# Antibody side chains at the surface of a Bosea cupin

The target is a cupin type-2 domain-containing protein from an unclassified Bosea, possibly a single domain of it.

Target sequence: MRVIQPNSELEKWREGVLTSMRISAVVGSHQLCIFEQLCQPGLGAPMHAHTVEEILEVVEGQAEIRIEDEVMSVLPNQSVIVPAGSRHGFTNSGAGTLKVRATLASPVFEASYDDSEEVKRRYSPDAPP

Starting antibody Fv, numbered sequentially along each chain: VH: EVQLVESGGGLVQPGGSLRLSCAASGFTLSDYNIHWVRQAPGKGLEWVAVIYLANGNTAYADSVKGRFTISADTSKNTAYLQMNSLRAEDTAVYYCARNSRPALSRLAYWGQGTLVTVSS VL: DIQMTQSPSSLSASVGDRVTITCRASQDIKTDLAWYQQKPGKAPKLLIYSASKLKSGVPSRFSGSGSGTDFTLTISSLQPEDFATYYCQQWFTKPYTFGQGTKVEIK

Backbone model:
Amino acid sequence: MRVIQPNSELEKWREGVLTSMRISAVVGSHQLCIFEQLCQPGLGAPMHAHTVEEILEVVEGQAEIRIEDEVMSVLPNQSVIVPAGSRHGFTNSGAGTLKVRATLASPVFEASYDDSEEVKRRYSPDAPP
Amino acid sequence: EVQLVESGGGLVQPGGSLRLSCAASGFTLSDYNIHWVRQAPGKGLEWVAVIYLANGNTAYADSVKGRFTISADTSKNTAYLQMNSLRAEDTAVYYCARNSRPALSRLAYWGQGTLVTVSS
Amino acid sequence: DIQMTQSPSSLSASVGDRVTITCRASQDIKTDLAWYQQKPGKAPKLLIYSASKLKSGVPSRFSGSGSGTDFTLTISSLQPEDFATYYCQQWFTKPYTFGQGTKVEIK
């Protein structure tokens, strides 16, 4: 059994959004990845989709999460299940920093965004930084 | 090359049934969402149904809900539209279409369509 | 259901003209709008997605604009191959409704 230590490095994912990969193929996971994001007020993730199921948990703060045409306010210790292939996004609807934890049913991050033809990939051994 | 080929259209009497097929090639069907869109002769486009192959979820236009069933057989790389209790207003060319991977805000790939005529 | 109203229903124009087609949604759909071109006997072809993003391989004379409820497709210099019917489609909520179409005829 190997204990995975916290990663102190944060990636600027986009303006006002920092990402920390916790578990991925990089540390030997074969089926899942887990990452956390810190989002400034009004910021978050634009509409996108994954080919796999995602669990979004609010750890701190308050999020407005949209899945398809449904919008919900999500509070600490609450989670939503994003079906594979479903369009979704979220924004920090609170006044402080939003912390979310995401789990994907894939050892790497892959996403397609509504406003791009490119697929975004991270945390693959072959993926660009 | 991405291709979608519809088949199974034809002439059917009101109240009858027909199953349309959408054979996919050049991509793995289970990675995408498949839509059916129809067009009555001389009329505009009407969205009919979607299947989210990644999770099996489906949705339908109100005009066909309860009568049509979208499905897929991933071992054959083929999607289907089962049409029951057909009515004259179901007469149309039926297209299958694929979204961009996995963004859903556009139908980038279309088949050439198959004609369904519902007439006595 | 979200109703999509296109105008005009048809138009005639000369090669080289600037053509503008509008699409109005019955409610705010943000930028969740696509434009398609369809020629007689053919399947629709995607032109514009997310209201203003040009699909790869589509000529730059096509452009889209708008957000909320009012959207515009513009052909900056009409070509003979642009004779077609144009449709908008909203992607905000199911059912993903189309506009009723705009037929563009070359004089």

All structures here are models, and every effect on binding is an estimate that awaits experimental testing.

## CDR-H3 and the neighbouring CDR-L3

Design 1 combines heavy-chain Ala103→Tyr with light-chain Phe92→Tyr. Ala103 only grazes the target's Ser112, Tyr113 and Asp114, while Phe92 rests against target Arg66 and hydrogen-bonds to it through the backbone. The predicted effect is negative, so the starting antibody remains the incumbent, the best design so far. No dependable binding arrangement emerges for the variant. A large ring may not fit where the alanine sits, although the hydroxyl added at position 92 could also be responsible.

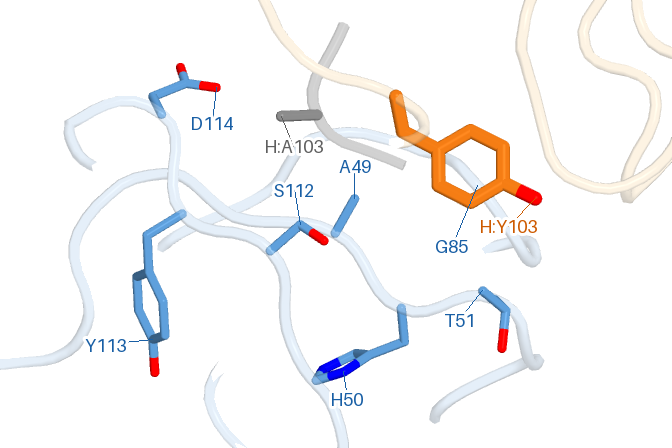
Heavy-chain Ala103→Tyr near target Thr51, Gly85 and Ser112 to Asp114, with the old side chain in gray, the new one in orange and target residues in blue. These views use one predicted model apiece and draw its polar contacts as dashes; the text goes by what most predictions agree on, which may be fewer bonds.

Design 2 makes the single mutation heavy-chain Leu104→His, replacing a side chain that lies against target Arg87. Here the predicted effect is negative. The model cannot place the antibody with any certainty, so the histidine's contacts are unknown. Leucine can pair with the hydrocarbon stem of an arginine, a role that a flat, polar imidazole may fill poorly.

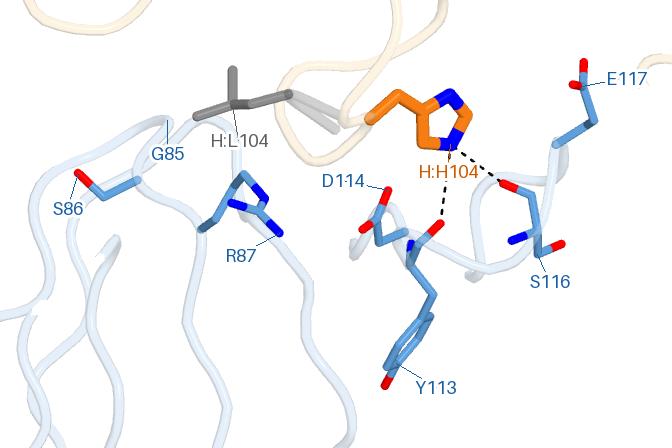
Heavy-chain Leu104→His with target Gly85 to Arg87, Tyr113 and Asp114.

Design 3 tests heavy-chain Ala103→Asn on its own, at the position that brushes target Ser112 to Asp114. The mutation has a negative predicted effect and leaves the complex poorly defined. Tyrosine and asparagine are both larger and more polar than alanine, which suggests a site suited to a small, nonpolar residue, though only the asparagine is tested alone.

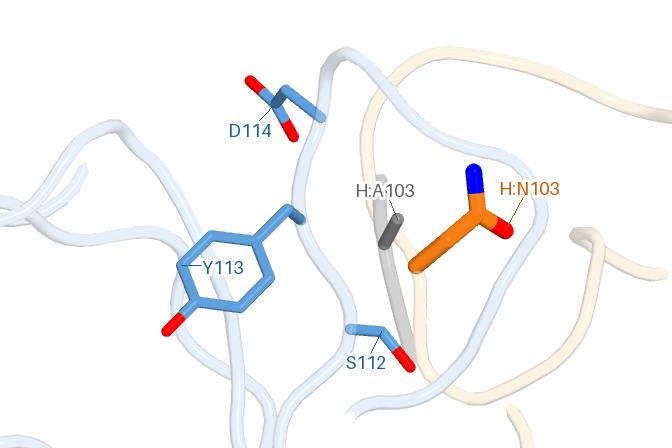
Heavy-chain Ala103→Asn beside target Ser112, Tyr113 and Asp114.

Design 4 pairs heavy-chain Arg106→Ser with light-chain Trp91→His. Arg106 hydrogen-bonds to the backbone of target Asp114 and Ser116, and the backbone of Trp91 hydrogen-bonds to target Arg87. Together the mutations have a strongly negative predicted effect, and no reliable complex is obtained. Serine is probably too short to reach the groups that arginine engages. Histidine could keep the backbone bond, but it may support CDR-L3 less well than tryptophan. The two contributions cannot be separated.

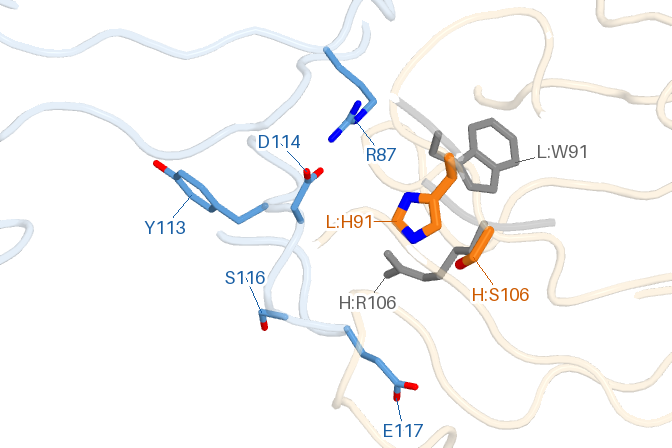
Heavy-chain Arg106→Ser and light-chain Trp91→His with target Arg87, Asp114 and Ser116.

In design 5, light-chain Tyr96→Thr replaces a ring that makes only marginal contact with target Glu68. The predicted effect is strongly negative. The antibody's position becomes uncertain, and so faint a contact does not explain the result. This part of CDR-L3 commonly lies between the two variable domains, so the tyrosine may help to hold the binding loops in shape.

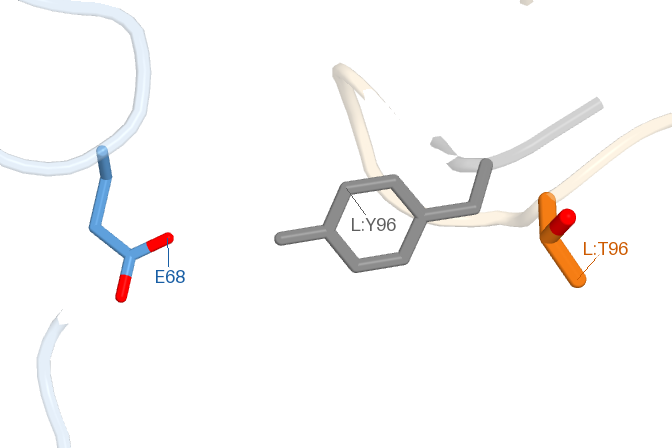
Light-chain Tyr96→Thr near target Glu68.

Design 6 introduces heavy-chain Ser105→Val, where the serine sits just within reach of target Arg87 and Asp114. The predicted effect is neutral, and the mutation is not carried forward. Valine makes no lasting contact with the target. Elsewhere in the heavy chain, Arg101 gains a hydrogen bond to the backbone of target Glu117 and a contact with Val119, and Ala103 meets target Gly85, while Pro102 leaves target Ser112. The loop appears to accommodate a small, uncharged replacement by trading contacts.

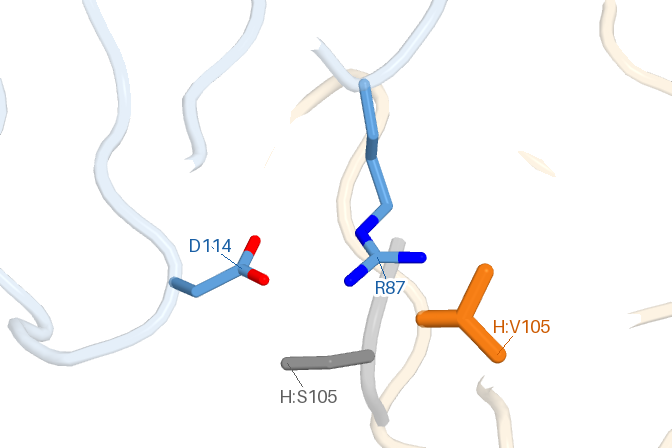
Heavy-chain Ser105→Val with target Arg87 and Asp114.

## CDR-H2 and the charged edge of CDR-H3

Design 7 carries heavy-chain Asn55→Tyr, which removes an asparagine hydrogen-bonded to the backbone of target Ala84. Its predicted effect is negative, and the model settles on no trustworthy arrangement. A short amide is well suited to bonding with the exposed backbone of a loop, whereas tyrosine is probably too long and bulky to do so from the same position.

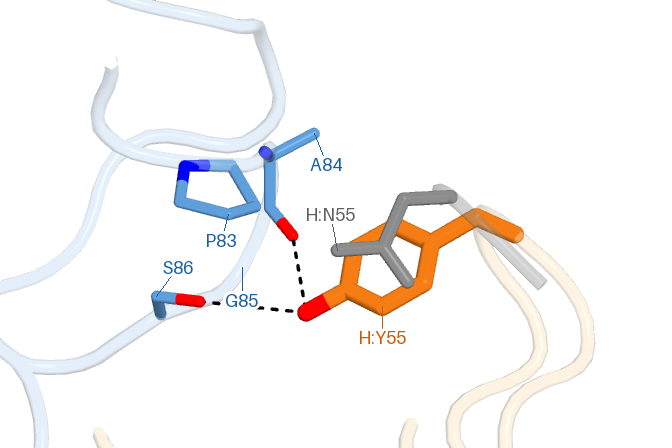
Heavy-chain Asn55→Tyr beside the target loop from Pro83 to Ser86.

Design 8 joins heavy-chain Arg101→Asn to light-chain Lys55→Gln. Arg101 forms a salt bridge with target Glu110 and a backbone hydrogen bond to Ser112, but also lies close to the like charge of target Arg121. Lys55 has only a glancing contact with target Glu117. For this pair the predicted effect is negative, and the new contacts cannot be assigned with confidence. Removing two positive charges may weaken attraction to this acidic stretch of the target, but neither mutation can be blamed individually.

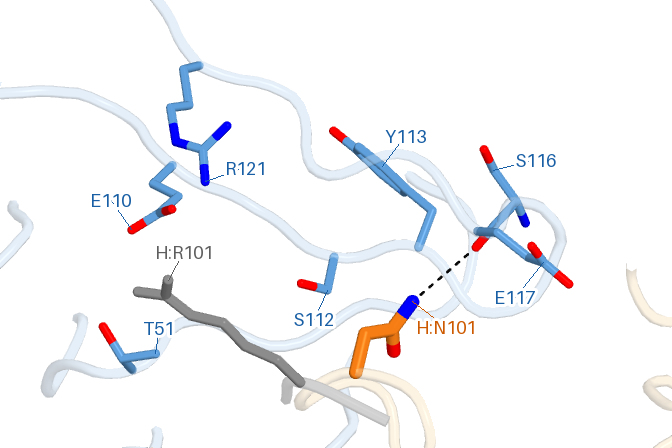
Heavy-chain Arg101→Asn with target Glu110, Ser112, Glu117 and Arg121.

Design 9 makes the mutation heavy-chain Tyr52→Trp, at a ring that leans against target Glu68. The predicted effect is positive, and this design becomes the incumbent. Tryptophan preserves the contact and adds a hydrogen bond to Glu68. The indole probably suits this site because it offers both a broad face for the glutamate's side chain and an NH donor for its carboxylate. CDR-H3 also adjusts: Leu104 moves from target Arg87 to Ser112 and Tyr113, Arg101 reaches target Val119, and Pro102 loses contact with Ser112.

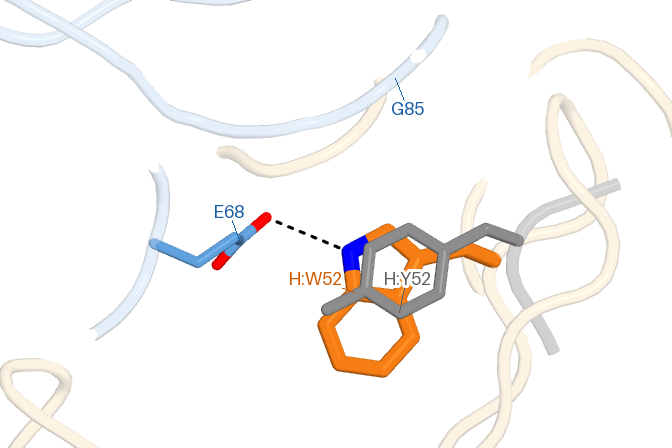
Heavy-chain Tyr52→Trp with target Glu68 and Gly85.

## The light chain along target Glu64 to Asp69

Design 10 adds light-chain Lys30→Arg and Thr93→Lys to the incumbent. Lys30 has no consistent partner, while Thr93 both touches and hydrogen-bonds to target Asp69. The pair has a positive predicted effect, and both mutations join Trp52 in the new incumbent. Arg30 forms a salt bridge with target Glu64, despite approaching the like charge of Arg66. Lys93 stays against Asp69 without the hydrogen bond. Among other shifts, heavy-chain Leu104 exchanges target Ser112 for Ala49 and Arg87, and light-chain Ser50 meets target Asp115. Basic side chains plausibly complement this acidic region, though the gain belongs to the two mutations jointly.

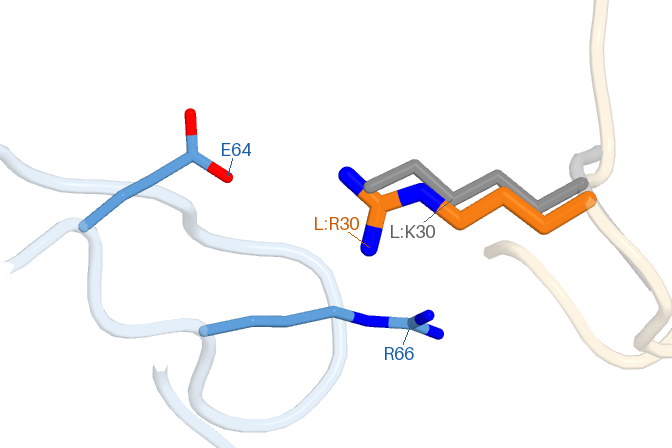
Light-chain Lys30→Arg with target Glu64 and Arg66.

## Loop shape in the heavy chain

Design 11 combines heavy-chain Pro102→Thr and Ser105→Asp. In the incumbent, Pro102 lies against target Ser112 and Val119, and Ser105 skims Arg87 and Asp114. A strongly negative effect is predicted, and the mutations are discarded. The variant yields no convincing complex. Losing proline may loosen CDR-H3, and aspartate would bring a negative charge near target Asp114. The neutral result with valine at position 105 is compatible with either explanation.

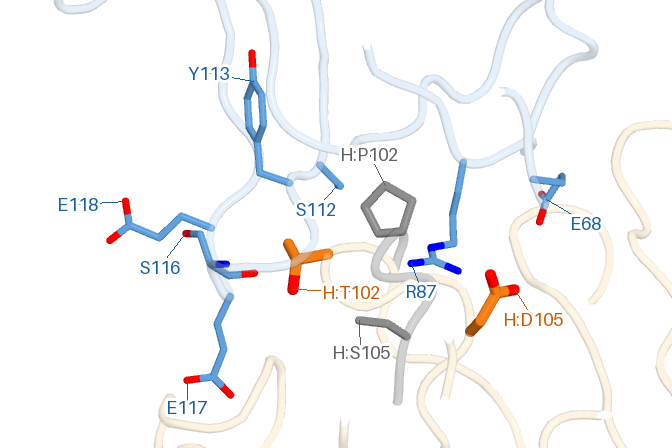
Heavy-chain Pro102→Thr and Ser105→Asp, laid onto the earlier design's pose, with target Arg87, Ser112, Tyr113 and Glu117.

Design 12 tests heavy-chain Ala54→Pro, where the alanine nestles against target Ala84. The predicted effect is negative, and the incumbent stands. Proline touches both Ala84 and Gly85, and heavy-chain Asn55, Arg101 and Pro102 gain contacts too. However, heavy-chain Leu104 loses target Ala49 and Arg87, and light-chain Ser50 loses its close fit against Asp115. The contacts alone do not account for the outcome, but proline's constrained backbone may distort CDR-H2 or alter how the antibody sits.

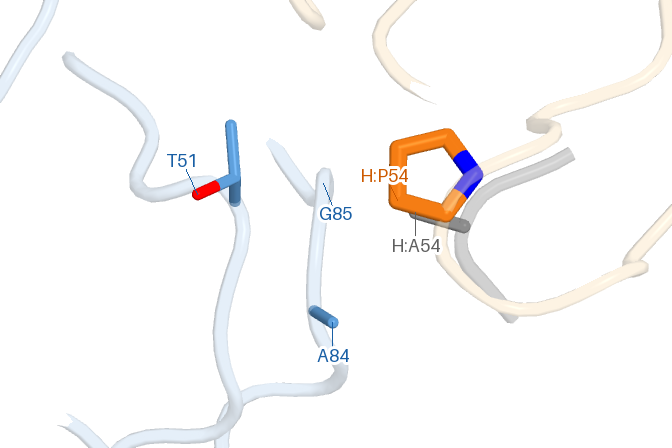
Heavy-chain Ala54→Pro with target Thr51, Ala84 and Gly85.

## Around the target's arginines and the Pro83 to Ser86 loop

Design 13 brings together heavy-chain Arg101→Asn and light-chain Asp32→Glu. In the incumbent, Arg101 no longer bridges to target Glu110, but it remains near Arg121. Asp32 forms salt bridges with target Arg66 and Arg87 while lying close to the like charge of Asp114. The predicted effect is positive, making this design the incumbent.

Asn101 only brushes target Ser112, Glu117 and Val119, and the repulsion with Arg121 disappears. Glu32 keeps both salt bridges and remains near Asp114. Heavy-chain Pro102, Ala103 and Leu104 gain target Thr51, Gly85 and Ser112 respectively, while Leu104 releases Ala49 and Arg87, and light-chain Arg30 loses its bridge to Glu64. Relief of repulsion and the longer reach of glutamate are both plausible causes. The contrast with design 8 may reflect the different accompanying mutation, or an arginine that by now has no salt bridge to lose.

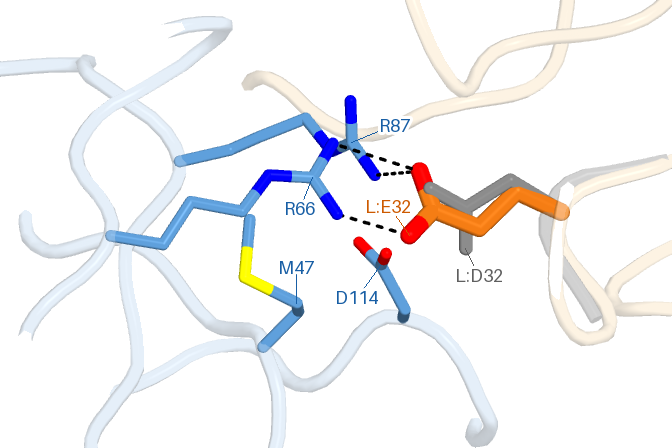
Light-chain Asp32→Glu with target Met47, Arg66, Arg87 and Asp114.

Design 14 pairs heavy-chain Asn55→Arg with light-chain Tyr96→Phe. Asn55 now touches target Pro83 and hydrogen-bonds to both Ser86 and the backbone of Ala84, while Tyr96 still only grazes Glu68. The combination has a strongly negative predicted effect and is not kept. Arg55 retains the Pro83 contact but neither hydrogen bond, and Phe96 has no persistent contact with the target. As with tyrosine in design 7, a long side chain at position 55 seems unable to replace the compact amide. Both replacements of Tyr96 remove its phenolic hydroxyl, so that loss may also contribute.

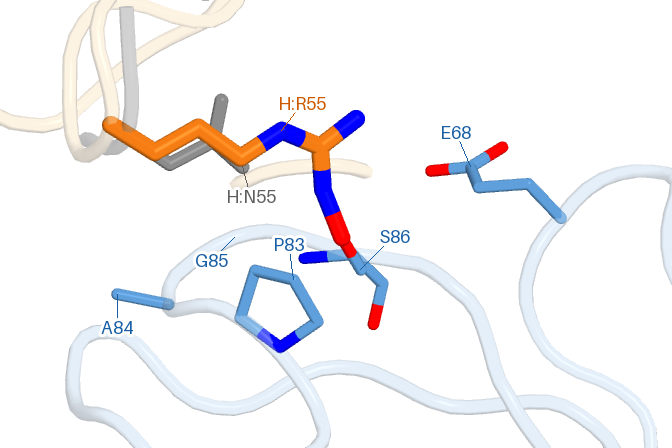
Heavy-chain Asn55→Arg with target Glu68 and Pro83 to Ser86.

## What the target asks of a binder

Design 13 is the best overall, with a strongly positive predicted effect relative to the start and a confidently modelled interface. It carries heavy-chain Tyr52→Trp and Arg101→Asn, and light-chain Lys30→Arg, Asp32→Glu and Thr93→Lys.

Final sequence: VH: EVQLVESGGGLVQPGGSLRLSCAASGFTLSDYNIHWVRQAPGKGLEWVAVIWLANGNTAYADSVKGRFTISADTSKNTAYLQMNSLRAEDTAVYYCARNSNPALSRLAYWGQGTLVTVSS VL: DIQMTQSPSSLSASVGDRVTITCRASQDIRTELAWYQQKPGKAPKLLIYSASKLKSGVPSRFSGSGSGTDFTLTISSLQPEDFATYYCQQWFKKPYTFGQGTKVEIK

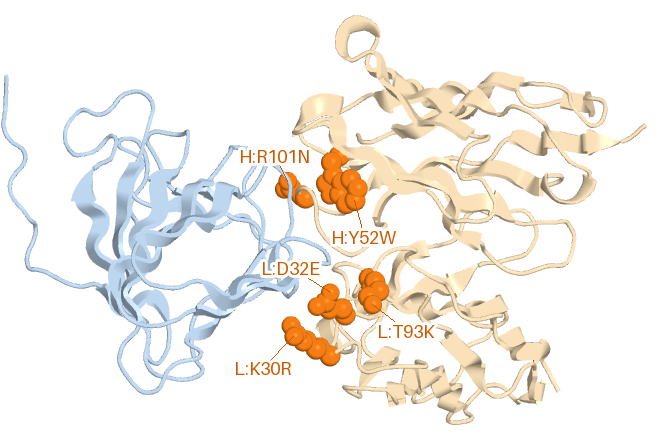
The whole final complex, with the target in pale blue, the antibody in pale orange and the side chains that differ from the start as orange spheres.

In the heavy chain, the predictions favor an aromatic hydrogen-bond donor, Trp52, against target Glu68, and the compact Ala54 and Asn55 against the Pro83 to Ser86 loop. In CDR-H3 they favor Pro102 against target Thr51, a small Ala103 against Gly85 and a hydrophobic Leu104 along Ser112 to Asp114. Ser105 bonds to Asp114 in the final model, and the long Arg106 reaches the backbone of Asp114 and Ser116. A neutral residue at position 101 avoids target Arg121, though it is favored only in combination with light-chain Glu32.

In the light chain, the predictions favor an acidic residue at position 32 to bridge target Arg66 and Arg87, which also bond to the backbone of Phe92 and Trp91 respectively. Lys93 and Lys94 meet target Asp69, the latter through a salt bridge, while Tyr49, Ser50, Lys53 and Ser56 line the target's Asp114 to Glu117 segment. Arg30 is less certain, since its salt bridge does not persist.

Single mutations argue against proline at heavy-chain 54, tyrosine at 55, asparagine at 103, histidine at 104 and threonine at light-chain 96, whose tyrosine appears important despite its slight contact. Paired mutations add more tentative warnings against lengthening heavy-chain 55, shortening heavy-chain 106 or light-chain 91, replacing heavy-chain Pro102 and placing an acid at heavy-chain 105.